# Reshaping an antibody Fv against transthyretin

Target, transthyretin from Mormyridae (elephantfishes): MTRTALSLLAAITVLFCDATPEDYKTCPLMVKVLDAVSGLPASAVKLEAYRHTDNNWSLIQEGATDNTGEVHGLIEEKDFVPGLYKVVFQTKAYWKSKDQEAFHETAEVIFTAHGQGHRHYTLALLLSPYSYSTTAVVTNPQE

Starting Fv: VH: QVQLQQSGAELVKPGASVKLSCKASGYTFTEFYMYWVKQRPGQGLEWIGEINPNDGDTNFNEKFKSKATLTVDKSSSTAYMQLSSLTSEDSAVYYCTRGLPFKYWGQGTLVTVSA VL: DIQMTQSPASLSVSVGETVTITCRASENIYNNLAWYQQKQGKSPQLLVYAASALADGVPSRFSGSGSGTQYSLKINSLQSEDFGSYYCQHYGPGYSTFGGGTKLEIK

Here is the predicted structure of the unmutated complex.
Amino acid sequence: MTRTALSLLAAITVLFCDATPEDYKTCPLMVKVLDAVSGLPASAVKLEAYRHTDNNWSLIQEGATDNTGEVHGLIEEKDFVPGLYKVVFQTKAYWKSKDQEAFHETAEVIFTAHGQGHRHYTLALLLSPYSYSTTAVVTNPQE
Amino acid sequence: QVQLQQSGAELVKPGASVKLSCKASGYTFTEFYMYWVKQRPGQGLEWIGEINPNDGDTNFNEKFKSKATLTVDKSSSTAYMQLSSLTSEDSAVYYCTRGLPFKYWGQGTLVTVSA
Amino acid sequence: DIQMTQSPASLSVSVGETVTITCRASENIYNNLAWYQQKQGKSPQLLVYAASALADGVPSRFSGSGSGTQYSLKINSLQSEDFGSYYCQHYGPGYSTFGGGTKLEIK
Repeated sequence: MTRTALSLLAAITVLFCDATPEDYKTCPLMVKVLDAVSGLPASAVKLEAYRHTDNNWSLIQEGATDNTGEVHGLIEEKDFVPGLYKVVFQTKAYWKSKDQEAFHETAEVIFTAHGQGHRHYTLALLLSPYSYSTTAVVTNPQE
Repeated sequence: QVQLQQSGAELVKPGASVKLSCKASGYTFTEFYMYWVKQRPGQGLEWIGEINPNDGDTNFNEKFKSKATLTVDKSSSTAYMQLSSLTSEDSAVYYCTRGLPFKYWGQGTLVTVSA
Repeated sequence: DIQMTQSPASLSVSVGETVTITCRASENIYNNLAWYQQKQGKSPQLLVYAASALADGVPSRFSGSGSGTQYSLKINSLQSEDFGSYYCQHYGPGYSTFGGGTKLEIK
């Protein structure tokens, strides 16, 4: 599972980061969601991105995965300041749309951005009805 | 260069319906909800509802549930709002916007309901 | 439903003055609050989100503050291009509520 997710994440990152300079600027935080039951991208997974400020989680963007299981532009480069972030994926609703019983209400990825300098992040999520796994691909946009 | 291009002004009679369009460009249409906002002349902003362009799922302000119908055409990256049973209270500028928060706005479509 | 009460409804002020517009929510909205500027005949433009985060391209004379149920937009050293209407908004997944607006007019 973990090695398969890492291989897919590398492929996704290459497709994105090899685009034009403008696409490069629009990919500071992206997601890739896979459905482990079907072996396909998890489409239409609703999600919300938050930044931790003033002891609150403030919503900075909401979206849904496209037909490739991705969202590209959860945050713009200028807004992507150092700090604590959370992305919440509405995974129970996803499984309900597939007529599947699911255990978790949501899947959440909480991370500190830019602790070792400005970076770009791809959050990968592999979904099953009773489990999920996540990993990050972290790249330096200057390289 | 996200852009939302709305259809032109409409002059319609009471009791009719009108369908407004909002064509999106500069981003992946299915990744972000599209929202609709009403503004009557000299008045504030009212949220009408939202649509998920990937699966067509909608949420509405209760005030507009029986007034507005939201749809999308994924192949043309276009969102639509149909307003039914028009009255003078429906004369307004209608905006599409991409959120949340509402950073990108269409230019607005003026709908005038006149006998 | 959460109600947003915005005040004042209008202000008549001069260039160079400092302006504060307030917005009250009927319950805690956890800093999920935005401010918009709308010039006559134009679409609204996002100024602030998450109560205090300045949107890209917005001049630093604008600032948002507040928490809980009480929020403010402050405009320091008002410029001639700042006249227009201002709206607060509580936003969240599947809902949105605007304040009644504040019309900012030149004195």

Binder residues are marked HC (heavy chain) or LC (light chain), and numbering runs sequentially along each chain. All structures and outcomes here are computed predictions, untested by experiment.

The site lies mostly on strands. At its center, target L59 offers a hydrophobic surface beside polar Q61 and acidic E62, while target K46, D66, E76 and K78 add charges nearby. The starting Fv meets the center with HC Y35, HC L100, LC N32 and LC Y91, and forms salt bridges from HC D57 to target K46 and from HC K103 to target E76. Each round modifies the running best, initially this Fv.

## Round 1: HC G99F + LC N32S

With HC G99F + LC N32S, the binder is expected to bind much less tightly. HC G99, in CDR-H3, grazes target Q61, and LC N32, in CDR-L1, hydrogen-bonds to the backbone of target L59. The variant cannot be placed reliably. The ring may be too bulky or the serine too short, but their effects cannot be separated.

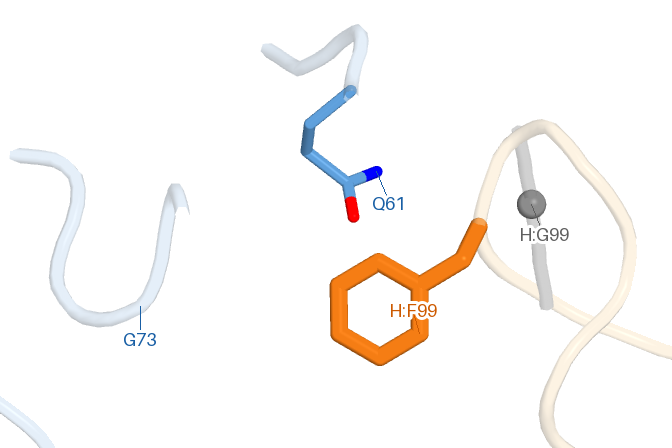
HC G99F overlaid on the earlier pose, with the old residue gray, the new side chain orange, and target Q61 and G73 blue. Throughout, dashed lines are the polar contacts of just the one model drawn; the text goes by what most predictions agree on, which may be fewer bonds.

## Round 2: LC G92K

LC G92K sharply reduces predicted target engagement. This CDR-L3 glycine lies at the edge of contact with target L59 and E62, and the variant has no dependable pose. Lysine might complement the glutamate, but the loop may need glycine's small size or backbone freedom.

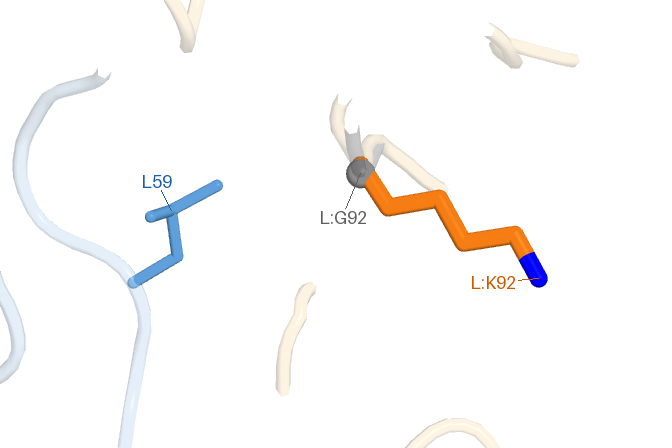
LC G92K overlaid on the earlier pose, beside target L59.

## Round 3: LC N32R

Taken alone, LC N32R is predicted to bind far less tightly than the running best. Asparagine's hydrogen bond to the target L59 backbone gives way to an uncertain pose. A short amide plausibly fits this spacing better than a long, charged arginine.

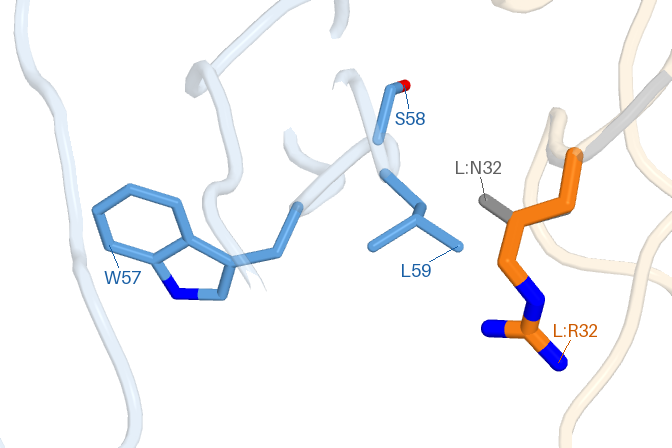
LC N32R overlaid on the earlier pose, with target W57, S58 and L59.

## Round 4: LC P93S

With LC P93S, binding is expected to be much weaker. The CDR-L3 proline rests against target E48, whereas the serine variant finds no convincing placement. Proline restricts the backbone, so it may also hold the loop in shape.

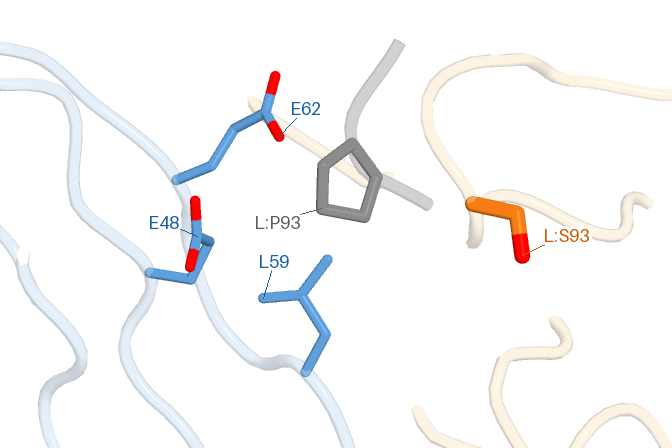
LC P93S overlaid on the earlier pose, near target E48, L59 and E62.

## Round 5: LC Y30F

The modelled effect of LC Y30F is a large drop in engagement. The CDR-L1 tyrosine only brushes target N56, W57 and S58, yet removing its hydroxyl leaves the pose unresolved. Polarity may matter here, though such light contacts do not explain the size of the loss.

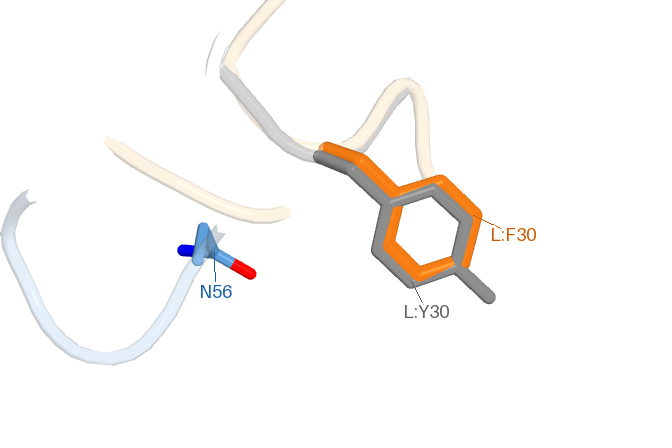
LC Y30F overlaid on the earlier pose, beside target N56.

## Round 6: LC Y91S

On its own, LC Y91S is predicted to weaken binding greatly. This CDR-L3 tyrosine both lies against target L59 and hydrogen-bonds to its backbone. The variant has no trustworthy pose, and serine is probably too small for either job.

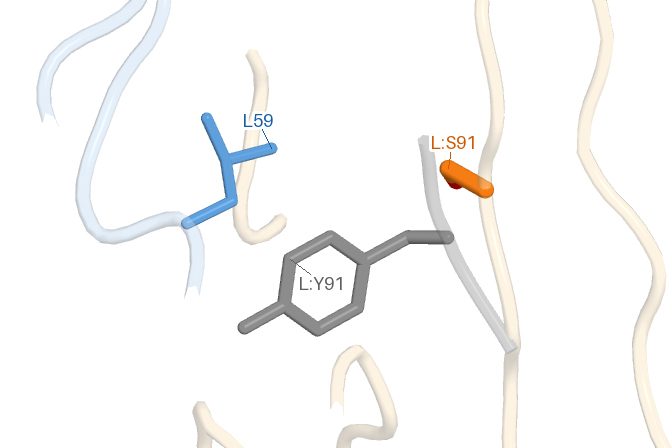
LC Y91S beside target L59.

## Round 7: HC N52D

With HC N52D, the binder is expected to hold much less tightly, so the starting Fv remains the running best. The CDR-H2 asparagine skims target K46 and A64, while the variant's placement is uncertain. Despite the nearby lysine, another negative charge may be unwelcome among HC E50, HC D55 and HC D57.

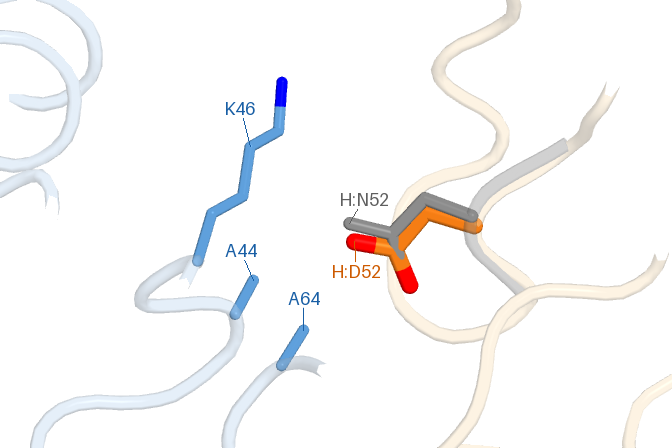
HC N52D overlaid on the earlier pose, with target A44, K46 and A64.

## Round 8: HC L100K

HC L100K improves predicted engagement and is carried forward. The CDR-H3 leucine contacts target E62 and bonds through its backbone to target Q61. Lysine keeps both interactions and adds backbone hydrogen bonding to target E62. The close approach of HC E50 to that like-charged residue disappears, as does LC P93's contact with target E48. A positive side chain plausibly suits this acidic neighborhood, although no salt bridge appears.

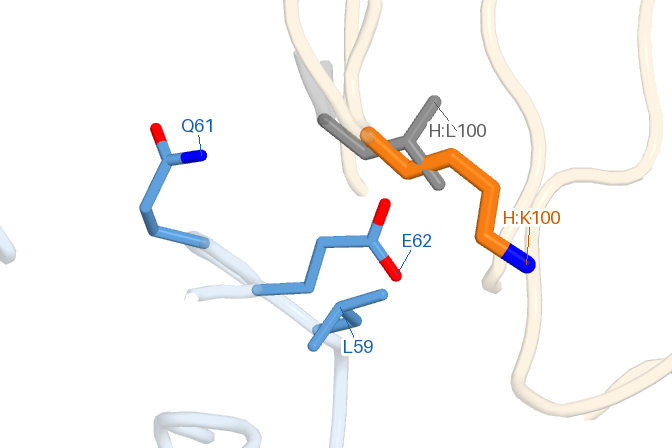
HC L100K with target L59, Q61 and E62.

## Round 9: HC Y35R + LC Y91L

Taken together, HC Y35R + LC Y91L are predicted to weaken binding greatly. In CDR-H1, arginine turns tyrosine's hydrogen bond and packing with target E62 into a salt bridge, and HC K100 gains one too. However, LC L91 scarcely reaches target L59 and loses the bond to its backbone, while several HC hydrogen bonds also vanish. The new charge pairs apparently cannot offset these losses.

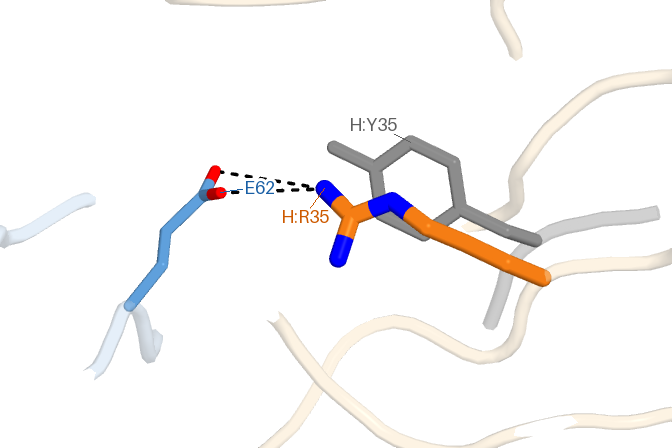
HC Y35R beside target E62.

## Round 10: LC Y30Q

With LC Y30Q, the binder is expected to bind about as tightly, and the replacement is not kept. Glutamine brushes target N56, W57 and S58 just as tyrosine does. Set beside LC Y30F, this suggests that a polar group matters more than a ring, though that earlier variant lacks HC K100.

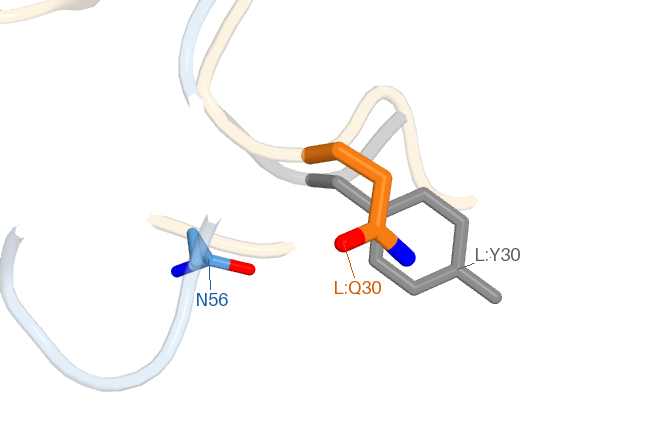
LC Y30Q beside target N56.

## Round 11: HC N52Q + LC Y30N

Computed engagement improves with HC N52Q + LC Y30N, and both join HC L100K in the running best. Glancing contacts become firm ones: HC Q52 settles against target K46 and A64, and LC N30 against target N56. HC D55 gains a salt bridge to target K46, and HC N54 a hydrogen bond to target S43. In exchange, a few HC contacts lapse and HC E50 again approaches target E62. Glutamine may help by adding reach without charge, but neither replacement can be credited separately.

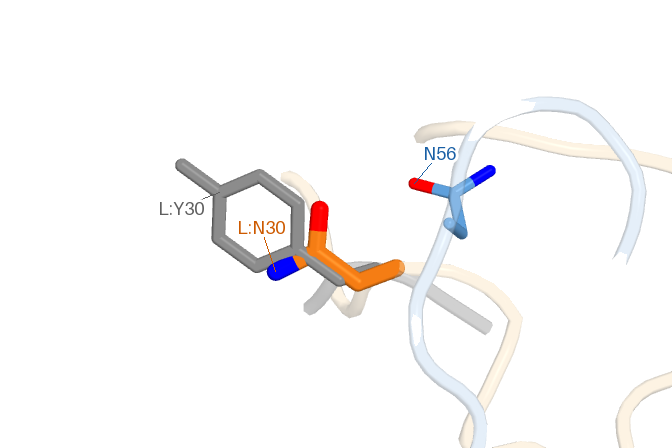
LC Y30N beside target N56.

## Round 12: HC F32Y + HC Y104Q

The HC F32Y + HC Y104Q variant is predicted to bind less tightly than the running best. In CDR-H1, tyrosine preserves the contact with target Q61 and adds packing and a backbone hydrogen bond at target G73. In CDR-H3, glutamine gives up the hydrogen bond to target E76, and HC K103 loses its salt bridge there. Releasing that glutamate may outweigh the gain.

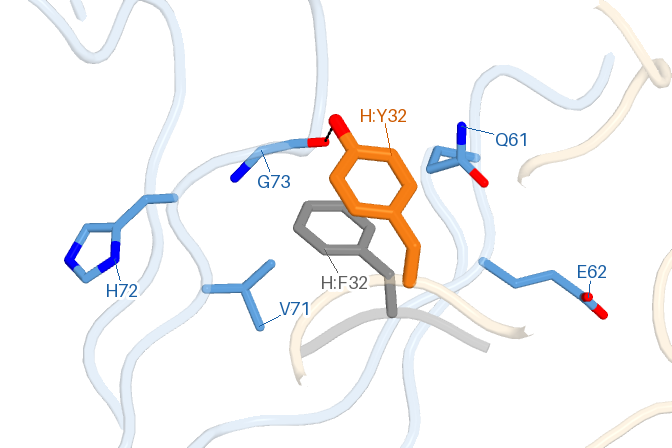
HC F32Y with target Q61, H72 and G73.

## Round 13: HC Y35N

With HC Y35N, binding is expected to stay about the same, and tyrosine is retained. Asparagine loses the hydrogen bond to target E62 and makes no lasting target contact. Among other shifts, the HC K100 backbone picks up a bond to that glutamate, which may compensate.

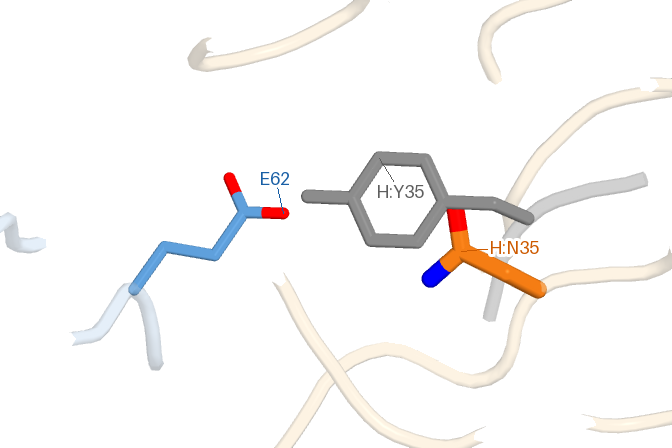
HC Y35N near target E62.

## Round 14: LC N32Y + LC D56Q

LC N32Y + LC D56Q reduces modelled engagement. Tyrosine contacts target Y50 and L59 and hydrogen-bonds to the former, but asparagine's bond to the target L59 backbone is gone. In CDR-L2, glutamine leans on target K78 as aspartate does. LC Y49 also loses its bond to target D79. The result fits a preference for LC N32, without isolating it.

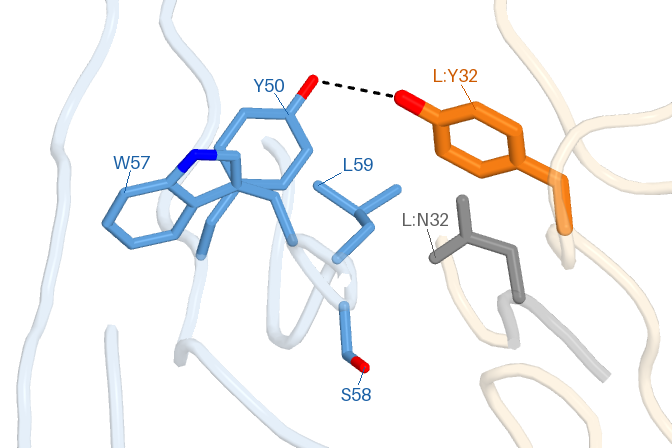
LC N32Y with target Y50, W57, S58 and L59.

## Round 15: LC N31P + LC P93Y

As a pair, LC N31P + LC P93Y are predicted to loosen binding. In CDR-L1, proline trades a hydrogen bond to target D54 and contact with N56 for packing against target W57 and S58. LC Y93 meets target E48 instead of Y50 and L59, and LC Y91 loses its bond to the target L59 backbone. Adding one proline and removing another may distort either loop.

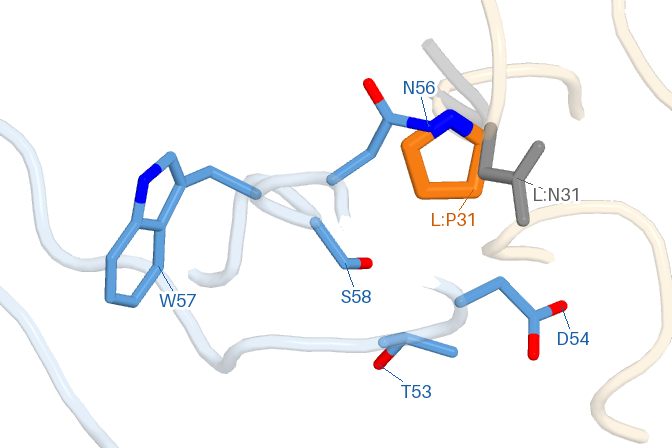
LC N31P with target D54, N56, W57 and S58.

## Round 16: HC F32L

With HC F32L, the binder is expected to bind less tightly. Leucine still touches target Q61, and new backbone bonds form elsewhere, but LC Y91 loses its bond to target L59, while HC N54 and LC P93 lose some packing. The aromatic ring may help position the wider interface.

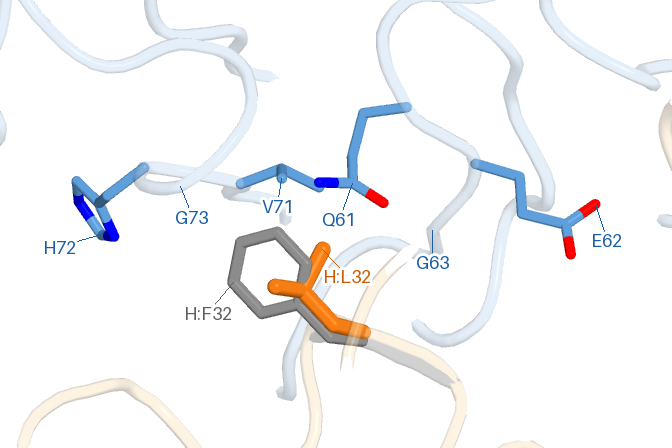
HC F32L with target Q61, E62 and G73.

## Round 17: HC E31S

Predicted engagement with HC E31S is comparable to the running best, which stays unchanged. Serine keeps this CDR-H1 position's backbone bond to target A64 but sheds glutamate's contacts with target D66, V71 and H72. Relief of repulsion from target D66 may balance that loss.

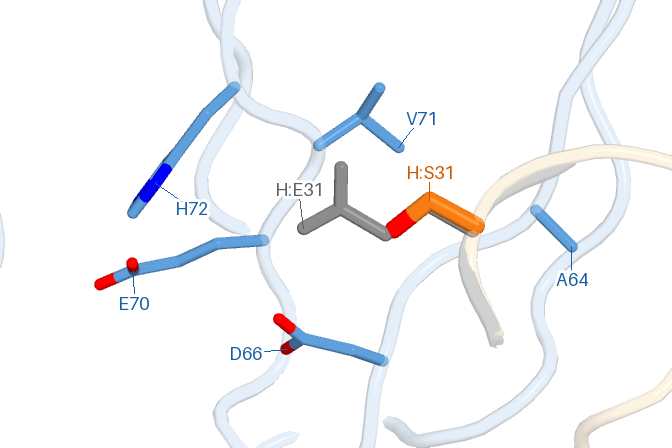
HC E31S with target A64, D66, V71 and H72.

## The resulting design

The overall best carries HC N52Q + HC L100K + LC Y30N and is predicted to bind far more tightly than the starting Fv.

Final Fv: VH: QVQLQQSGAELVKPGASVKLSCKASGYTFTEFYMYWVKQRPGQGLEWIGEIQPNDGDTNFNEKFKSKATLTVDKSSSTAYMQLSSLTSEDSAVYYCTRGKPFKYWGQGTLVTVSA VL: DIQMTQSPASLSVSVGETVTITCRASENINNNLAWYQQKQGKSPQLLVYAASALADGVPSRFSGSGSGTQYSLKINSLQSEDFGSYYCQHYGPGYSTFGGGTKLEIK

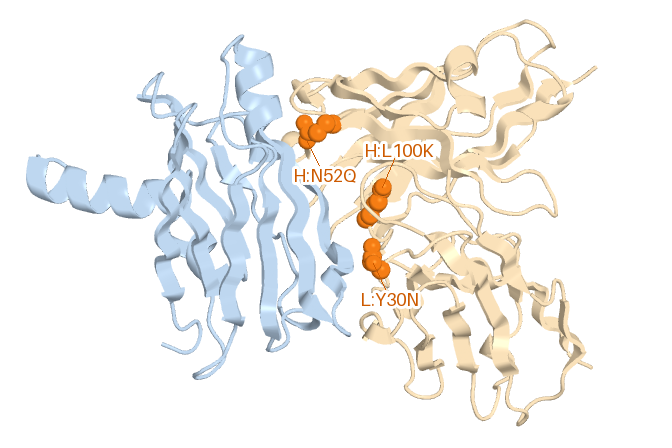
The whole complex, with the target pale blue, the binder pale orange, and HC N52Q, HC L100K and LC Y30N as orange spheres.

## What this target wants from a binder

The predictions favor a firm hold on target L59, with a short amide at LC N32 and a tyrosine at LC Y91 bonding to its backbone. They favor glycine and proline at LC G92 and LC P93, an aromatic ring at HC F32 against target Q61, and lysine at HC K100 beside target E62.

Around this center, the favored design sets the acids HC D55 and HC D57 against target K46, and holds target E76 with HC K103 and HC Y104. Neutral amides at HC Q52 and LC N30 are favored as a pair. HC E31 tolerates serine and HC Y35 tolerates asparagine, so some visible contacts appear dispensable.

The predictions argue against aspartate at HC 52, phenylalanine at LC 30, and long cationic side chains at LC 32 or LC 92. They also disfavor variants that gain new contacts, even salt bridges, while giving up hydrogen bonds to the target L59 backbone or the hold on target E76.